Designing a minibinder for a Novosphingobium Rieske protein

The chemical problem at this site was how to cover an oily patch without burying the charges around it. On the target, a Rieske (2Fe-2S) protein from Novosphingobium, leucine, phenylalanine and isoleucine lay among lysines, arginines and acidic residues.

The target sequence: MTDWVDVGSRTEIMRKRKMVVHVDETDIVLFTHEDRIYALADLCVHKQKRLSRGLLFKGKAICPGHQWAFDLESGWTDEWSVCQPTYRVRCEEDRVLLDPEARILAEKPAATG

The starting binder, a helical protein of 84 residues: QLLAEEEFEELFRQFEDYDMEEKFNFMRAIIRILRKENDRADMRYLLRNFREYAYERFYHSRDFDPEEFEEFMDELEAEAYLNQ

Co-folded model of the target and the binder:
Amino acid sequence: MTDWVDVGSRTEIMRKRKMVVHVDETDIVLFTHEDRIYALADLCVHKQKRLSRGLLFKGKAICPGHQWAFDLESGWTDEWSVCQPTYRVRCEEDRVLLDPEARILAEKPAATG
Amino acid sequence: QLLAEEEFEELFRQFEDYDMEEKFNFMRAIIRILRKENDRADMRYLLRNFREYAYERFYHSRDFDPEEFEEFMDELEAEAYLNQ
Repeated sequence: MTDWVDVGSRTEIMRKRKMVVHVDETDIVLFTHEDRIYALADLCVHKQKRLSRGLLFKGKAICPGHQWAFDLESGWTDEWSVCQPTYRVRCEEDRVLLDPEARILAEKPAATG
Repeated sequence: QLLAEEEFEELFRQFEDYDMEEKFNFMRAIIRILRKENDRADMRYLLRNFREYAYERFYHSRDFDPEEFEEFMDELEAEAYLNQ
């Protein structure tokens, strides 16, 4: 059982839509998409650019470096055979709790369609 | 699945802190996503609204060159409809 970390107010995080938090020596970017909060490692696995400086579109975080798009749910991209670490998030009232144990999916999800 | 008009407005709001080269690079990524998902209606809407957004918000800035912008738009449209 992992100790969940309180990373801030749900209302404030959703208002900002994009916010970086520092947990266990790791920068984690929080994205708000369709009334849910997603958490990914901020340093992109490709060239170590920051996803927090990137753009959110259709459930993907687009990295500013070479515009690789990482799926918010899985951390995977179509451009590479590695995935961005993700983190579990849950809300308790107006608090956002984050599991600091990174999730790295071992296999790329099947292509949709 | 088509995006709502409000989602396109929110997308372009994210662009405000990027320079023009960054805007174009992100547009290429967005176009690639829409093309892969076969979202022709969203593609056409995106390109029209980006052009309108640029002329509405950036036409009078020192960084905006309409001829250069339209050349980039031609490149984006060619990429958007590649293999059609």

Every structure here was predicted and every outcome inferred from those predictions, with nothing measured. The binder's first two helices lay over the target's strand residues Leu55, Phe57 and Ile62, reaching its Arg17, Lys58 and Asp78 at the edges. In each round a script made two swaps in the best binder so far, which we call the template.

Round 1. With Glu16Leu in helix 1 and Asn25Asp in helix 2 applied, binding was predicted to be maintained. Position 16 had no lasting contact with the target in either form. Aspartate, nearly the same shape as asparagine, still rested against the target's Gln67, so the added charge seemed tolerable there. The template stayed.

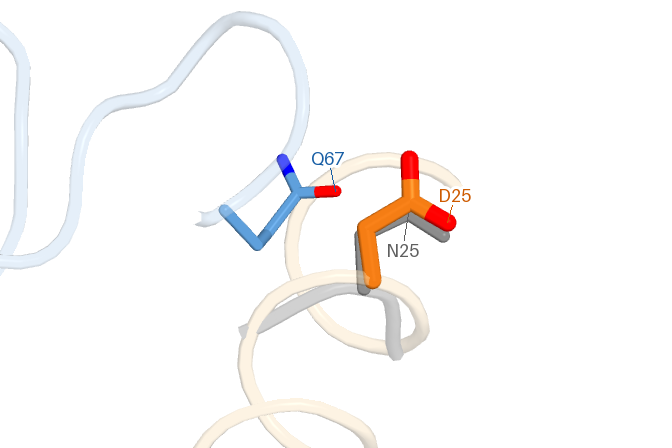
Asn25Asp beside Gln67, with the old side chain in gray, the new one in orange and target residues in blue. These views use one predicted model apiece and draw its polar contacts as dashes; the text goes by what most predictions agree on, which may be fewer bonds.

Round 2. With Gln14Glu in helix 1 and Phe26Lys in helix 2, the predicted association deteriorated sharply, and both were dropped. Gln14 had hydrogen-bonded to the backbone of the target's Leu56, while Phe26 had lain against its Gly54, Leu55, Ile62, Cys63, Pro64 and Gln67. The variant could not be placed reliably, so we could only infer that charge suited one or both positions badly.

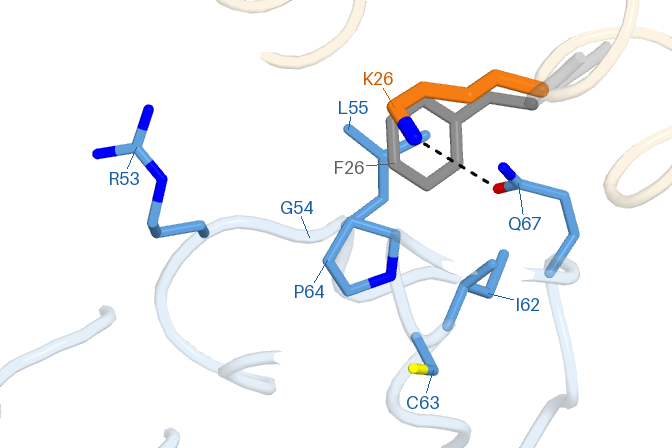
Phe26Lys, with the target's Gly54, Leu55, Ile62 and Pro64.

Round 3. The modelled grip of the variant carrying Ile30Val in helix 2 and Asp74Ala in helix 4 tightened, making it the new template. Isoleucine had touched the target's Leu55 and Phe57; valine, one carbon smaller, touched only Phe57. Position 74 stayed out of contact. A smaller side chain may have let the helix settle, but the contacts did not explain the gain or say which swap earned it.

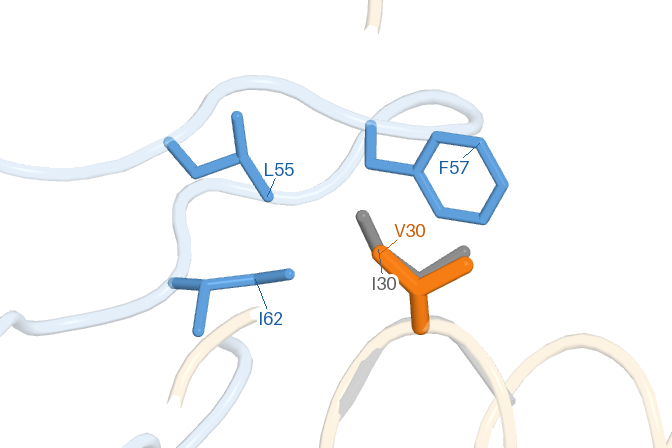
Ile30Val, with the target's Leu55, Phe57 and Ile62.

Round 4. Here is what Phe26Tyr and Ala29Thr, both in helix 2, did: they lowered predicted affinity greatly. Tyrosine kept most of the ring's contacts but lost the target's Cys63. Threonine gained a hydrogen bond to the backbone of the target's Gln67, while the binder's Ile33 left target Ile62. Two added hydroxyls may have crowded a largely nonpolar surface. Neither was kept.

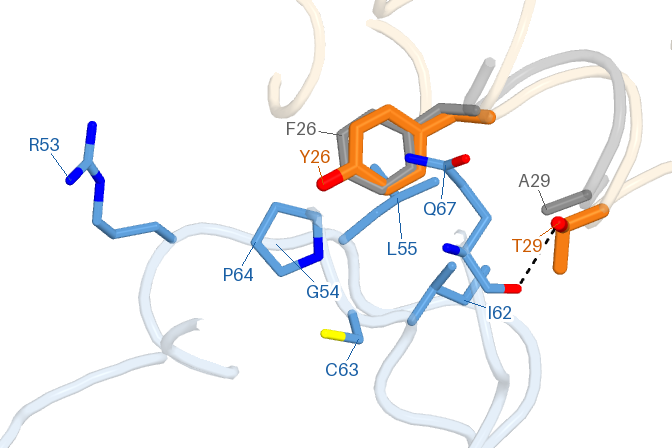
Phe26Tyr and Ala29Thr, with the target's Leu55, Ile62, Pro64 and Gln67.

Round 5. Against the template, Leu2Tyr in the opening loop with Leu11Asp in helix 1 was computed to be weaker, and was discarded. Position 2 lost only a glancing contact with the target's Lys58. Leu11 had covered the target's Leu55 and Phe57, whereas aspartate formed a salt bridge with its Arg17. An ion pair was probably poor payment for that hydrophobic cover.

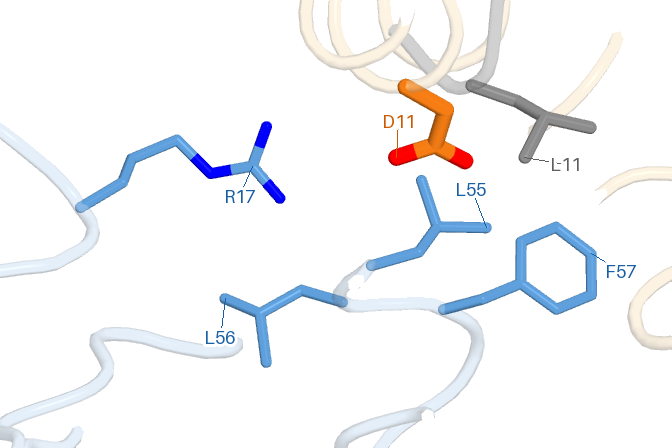
Leu11Asp, with the target's Arg17, Leu55 and Phe57.

Round 6. With Gln14Trp and Val30Ile applied, binding was predicted to be reduced, and the template stood. Tryptophan still leaned on the target's Leu55 but lacked glutamine's hydrogen bond to the Leu56 backbone. Isoleucine regained its old contact with target Leu55. Either the missing bond or the undoing of Ile30Val could have been responsible.

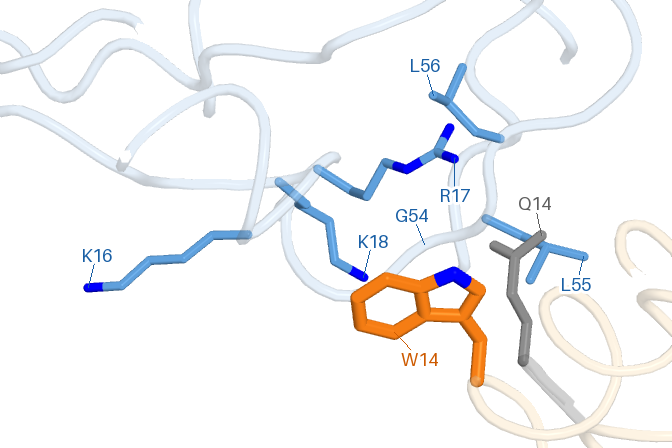
Gln14Trp, with the target's Lys18, Leu55 and Leu56.

Round 7. With Leu3Gly in the opening loop and Phe26Trp, the modelled association deteriorated severely, so neither went forward. Glycine gave up leucine's contact with the target's Phe57. Tryptophan reached the same residues as phenylalanine, but the binder's Tyr18 lost its bond to the backbone of target Gly54, and Asn25 and Ala29 lost contacts with target Gln67 and Ile62. The larger ring may have pushed its neighbors away.

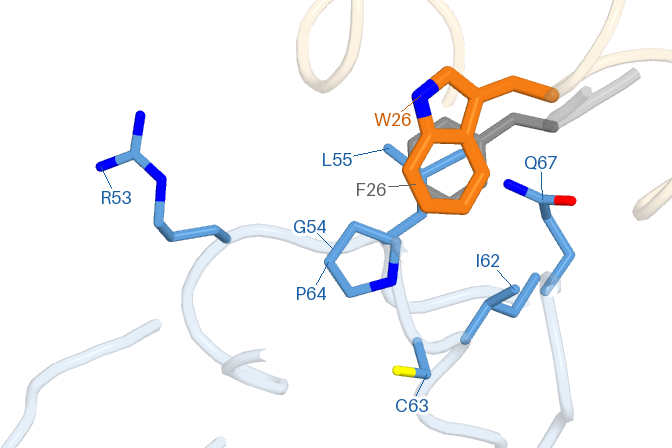
Phe26Trp, with the target's Gly54, Leu55, Ile62 and Gln67.

Round 8. The predicted grip of the variant with Gln14Lys and, in helix 2, Arg32Glu loosened, and it was set aside. Lysine kept contact with the target's Leu55 but lost the Leu56 backbone bond. Arg32 had bonded to the target's Gln67 backbone and paired with its Glu79; glutamate, with the opposite charge, did neither. Both positions thus gave up polar partners.

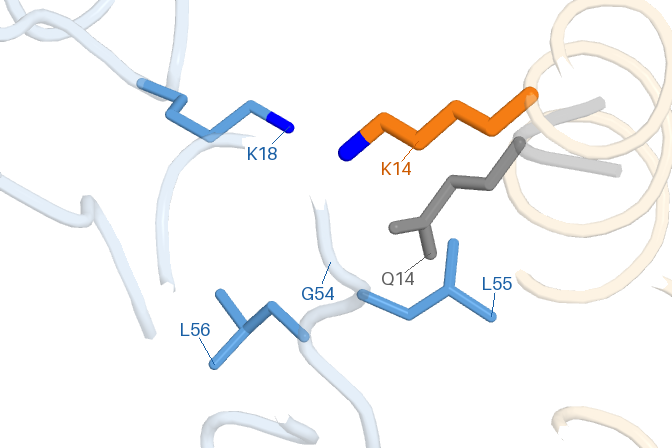
Gln14Lys, with the target's Lys18, Leu55 and Leu56.

Round 9. What did Leu3Met and Arg32Lys do? They left predicted affinity about unchanged, and the template with it. Methionine preserved the contact with the target's Phe57 and also reached its Lys58. Lysine kept the salt bridge to target Glu79 without arginine's backbone bond, suggesting that this bond was dispensable.

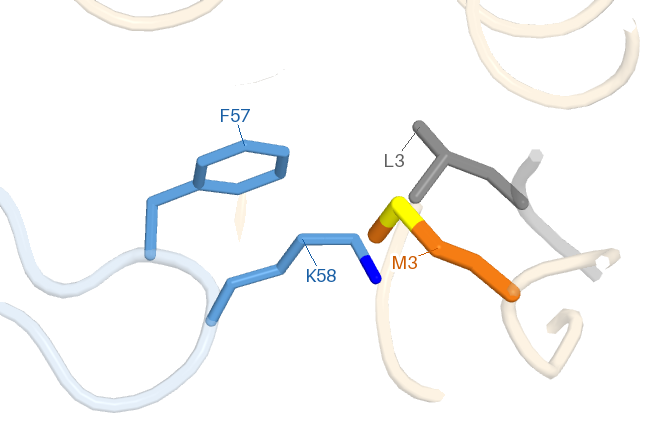
Leu3Met, with the target's Phe57 and Lys58.

Round 10. Compared with the template, Glu10Asp plus Phe15Leu, both in helix 1, was predicted to be stronger, and took its place. Glu10 had only grazed the target's Arg17 in the outgoing template, while the shorter aspartate formed a salt bridge. Leucine maintained contact with target Leu55 using less bulk, and the binder's Lys36 settled against target Asp78. Better charge pairing, a neater fit, or both could have helped.

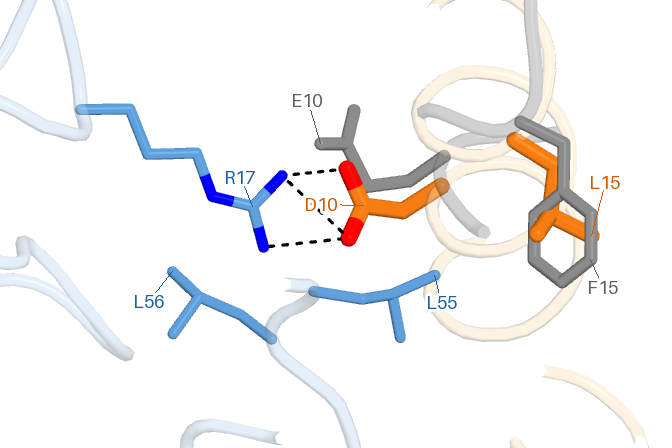
Glu10Asp and Phe15Leu, with the target's Arg17, Leu55 and Leu56.

Round 11. With Glu22Gln in helix 2 and Glu52Asp in helix 3 applied, binding was expected to stay about the same. Glutamine's amide donated a new hydrogen bond to the backbone of the target's Pro64, where glutamate had made no stable contact. Position 52 remained off the interface. The extra bond brought no evident benefit, and neither swap was adopted.

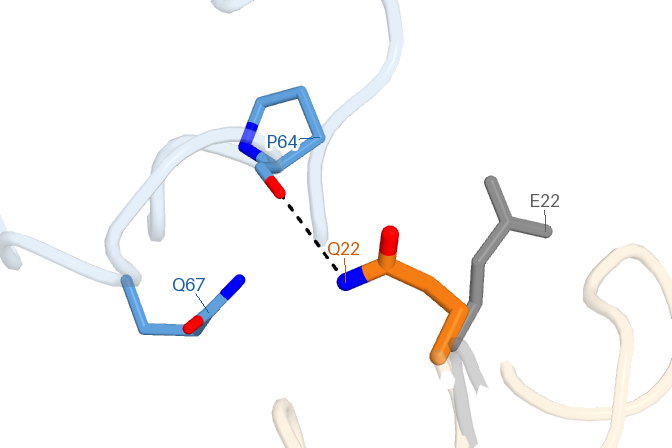
Glu22Gln, with the target's Pro64 and Gln67.

Round 12. With Leu15Ile and Phe26Trp, the computed association deteriorated markedly, and both were rejected. Isoleucine, branched nearer the backbone than leucine, now hardly reached the target's Leu55. Tryptophan added contacts with target Cys63 and Gln67, yet the binder's Leu11, Tyr18 and Asn25 each lost one. Once more, a larger ring appeared to come at its neighbors' expense.

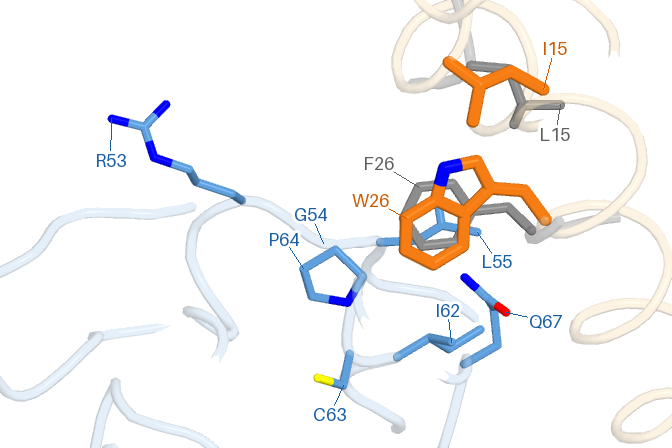
Phe26Trp and Leu15Ile, with the target's Gly54, Leu55, Ile62 and Pro64.

Round 13. The modelled grip of the variant with Glu22Gln and, in helix 3, Tyr53Val neither tightened nor loosened appreciably. Glutamine again bonded to the target's Pro64 backbone, this time also resting against that residue, while binder position 53 stayed clear of the target. The bond again seemed optional, and we kept the template.

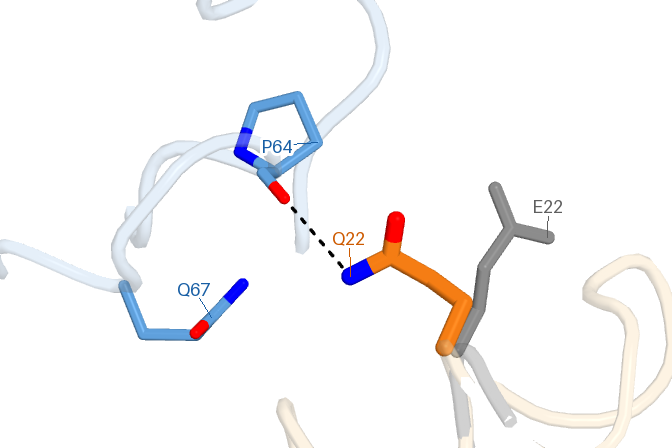
Glu22Gln, with the target's Pro64 and Gln67.

Round 14. Here is what Asp19Glu, in the loop after helix 1, and Lys36Arg, in helix 2, did: they kept predicted affinity roughly level. Position 19 made no persistent contact. Arginine retained lysine's salt bridge to the target's Asp78 and added one to its Glu79. Exposed ion pairs compete with water, which may explain the lack of gain. Neither swap was carried on.

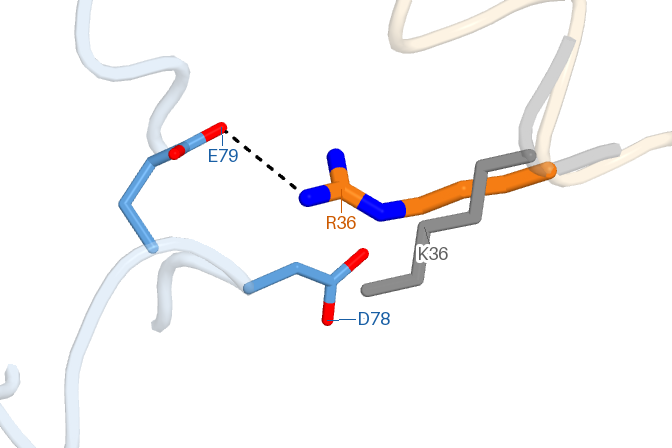
Lys36Arg, with the target's Asp78 and Glu79.

Round 15. Against the template, Phe26Trp with Leu34Lys in helix 2 was predicted to be far weaker, and was discarded. Tryptophan matched phenylalanine's contacts, but the binder's Leu11, Leu15 and Asn25 each lost one. Lys34 still touched the target's Phe57, as leucine had, while bringing positive charge near its Lys58. Repulsion may have compounded crowding.

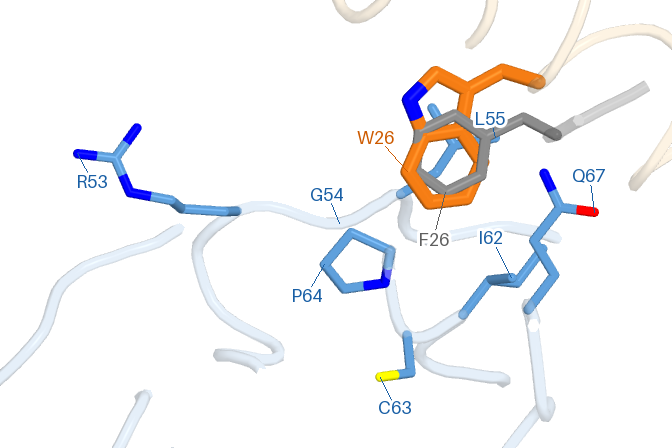
Phe26Trp, with the target's Gly54, Leu55, Ile62 and Pro64.

Round 16. With Leu11Val and Phe26Ile applied, modelled binding was reduced, and the template remained. Valine still reached the target's Leu55 and Phe57. Isoleucine held target Ile62 and Pro64 but lost Gly54 and Leu55, and the binder's Gln14 lost its backbone bond despite being unchanged. Smaller side chains apparently filled this surface less well, even with new contacts forming nearby.

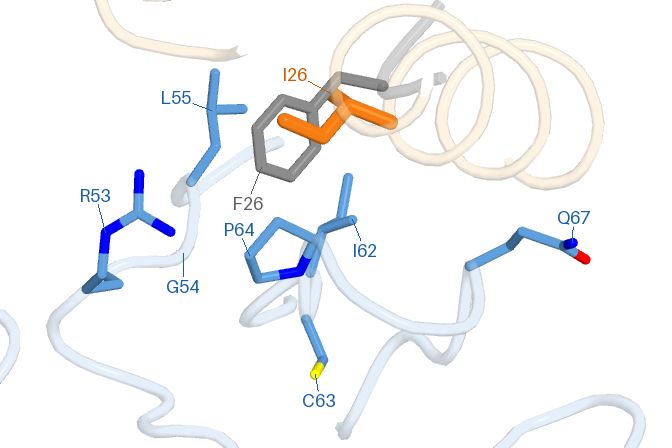
Phe26Ile, with the target's Gly54, Leu55, Ile62 and Pro64.

Round 17. With Leu11Phe and, in helix 2, Glu37Trp, the predicted association deteriorated, so both were left behind. Phenylalanine kept leucine's partners, but the binder's Leu15 and Ile33 lost contacts. Tryptophan surrendered glutamate's salt bridge to the target's Lys58 and merely brushed its Asp78 and C-terminal tail. Either added bulk or the lost charge could have mattered.

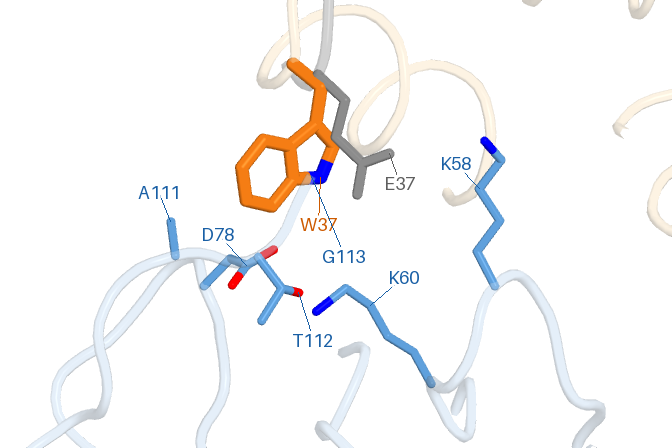
Glu37Trp, with the target's Lys58, Asp78, Thr112 and Gly113.

Round 18. The computed grip of the variant with Leu11Tyr and Val30Asp loosened drastically, and it was rejected. Tyrosine still touched the target's Leu55 and Phe57, and aspartate its Phe57, but the binder's Ala29 and Ile33 came off target Ile62. Putting a carboxylate against an oily patch probably cost it water without supplying a partner, though tyrosine's bulk may have contributed.

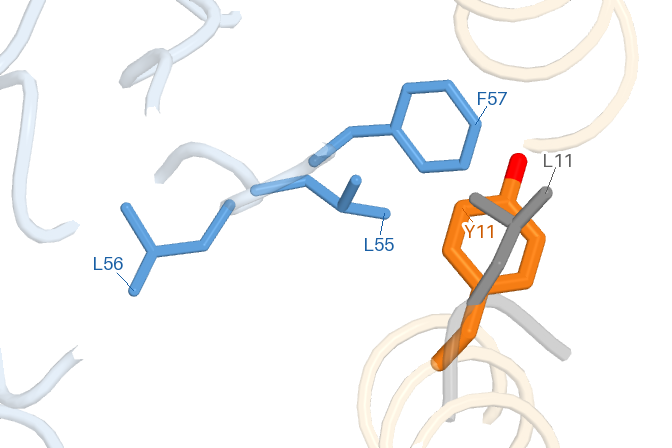
Leu11Tyr, with the target's Leu55, Leu56 and Phe57.

The best design overall was the template from round 10, carrying Glu10Asp, Phe15Leu, Ile30Val and Asp74Ala. It had a confidently modelled interface and was predicted to bind better than the starting design.

Its sequence: QLLAEEEFEDLFRQLEDYDMEEKFNFMRAVIRILRKENDRADMRYLLRNFREYAYERFYHSRDFDPEEFEEFMAELEAEAYLNQ

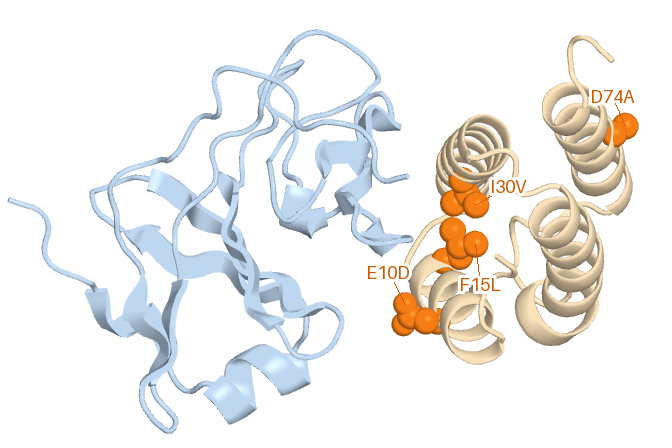
The final complex, with the target in pale blue, the binder in pale orange and side chains that differ from the start as orange spheres.

So what did this target want? Because swaps came in pairs, the lessons for single positions remained inferences. The predictions favored a closely fitted hydrophobic center: binder Phe26 over the target's Gly54, Leu55, Ile62 and Pro64, with Leu11, Leu15, Ala29, Val30, Ile33 and Leu34 covering its Leu55, Phe57 and Ile62. Every variant that replaced Phe26 or Leu11 fared worse, whether the newcomer was larger, smaller or charged.

Around that center, the predictions favored binder Gln14 and Tyr18 bonding to the target's backbone, and complementary charges: Asp10 for target Arg17, Glu37 for target Lys58, and lysine or arginine at 32 and 36 near target Glu79 and Asp78. They disfavored charges on the oily patch, oversized rings within it, and trading established packing or hydrogen bonds for new contacts at the rim.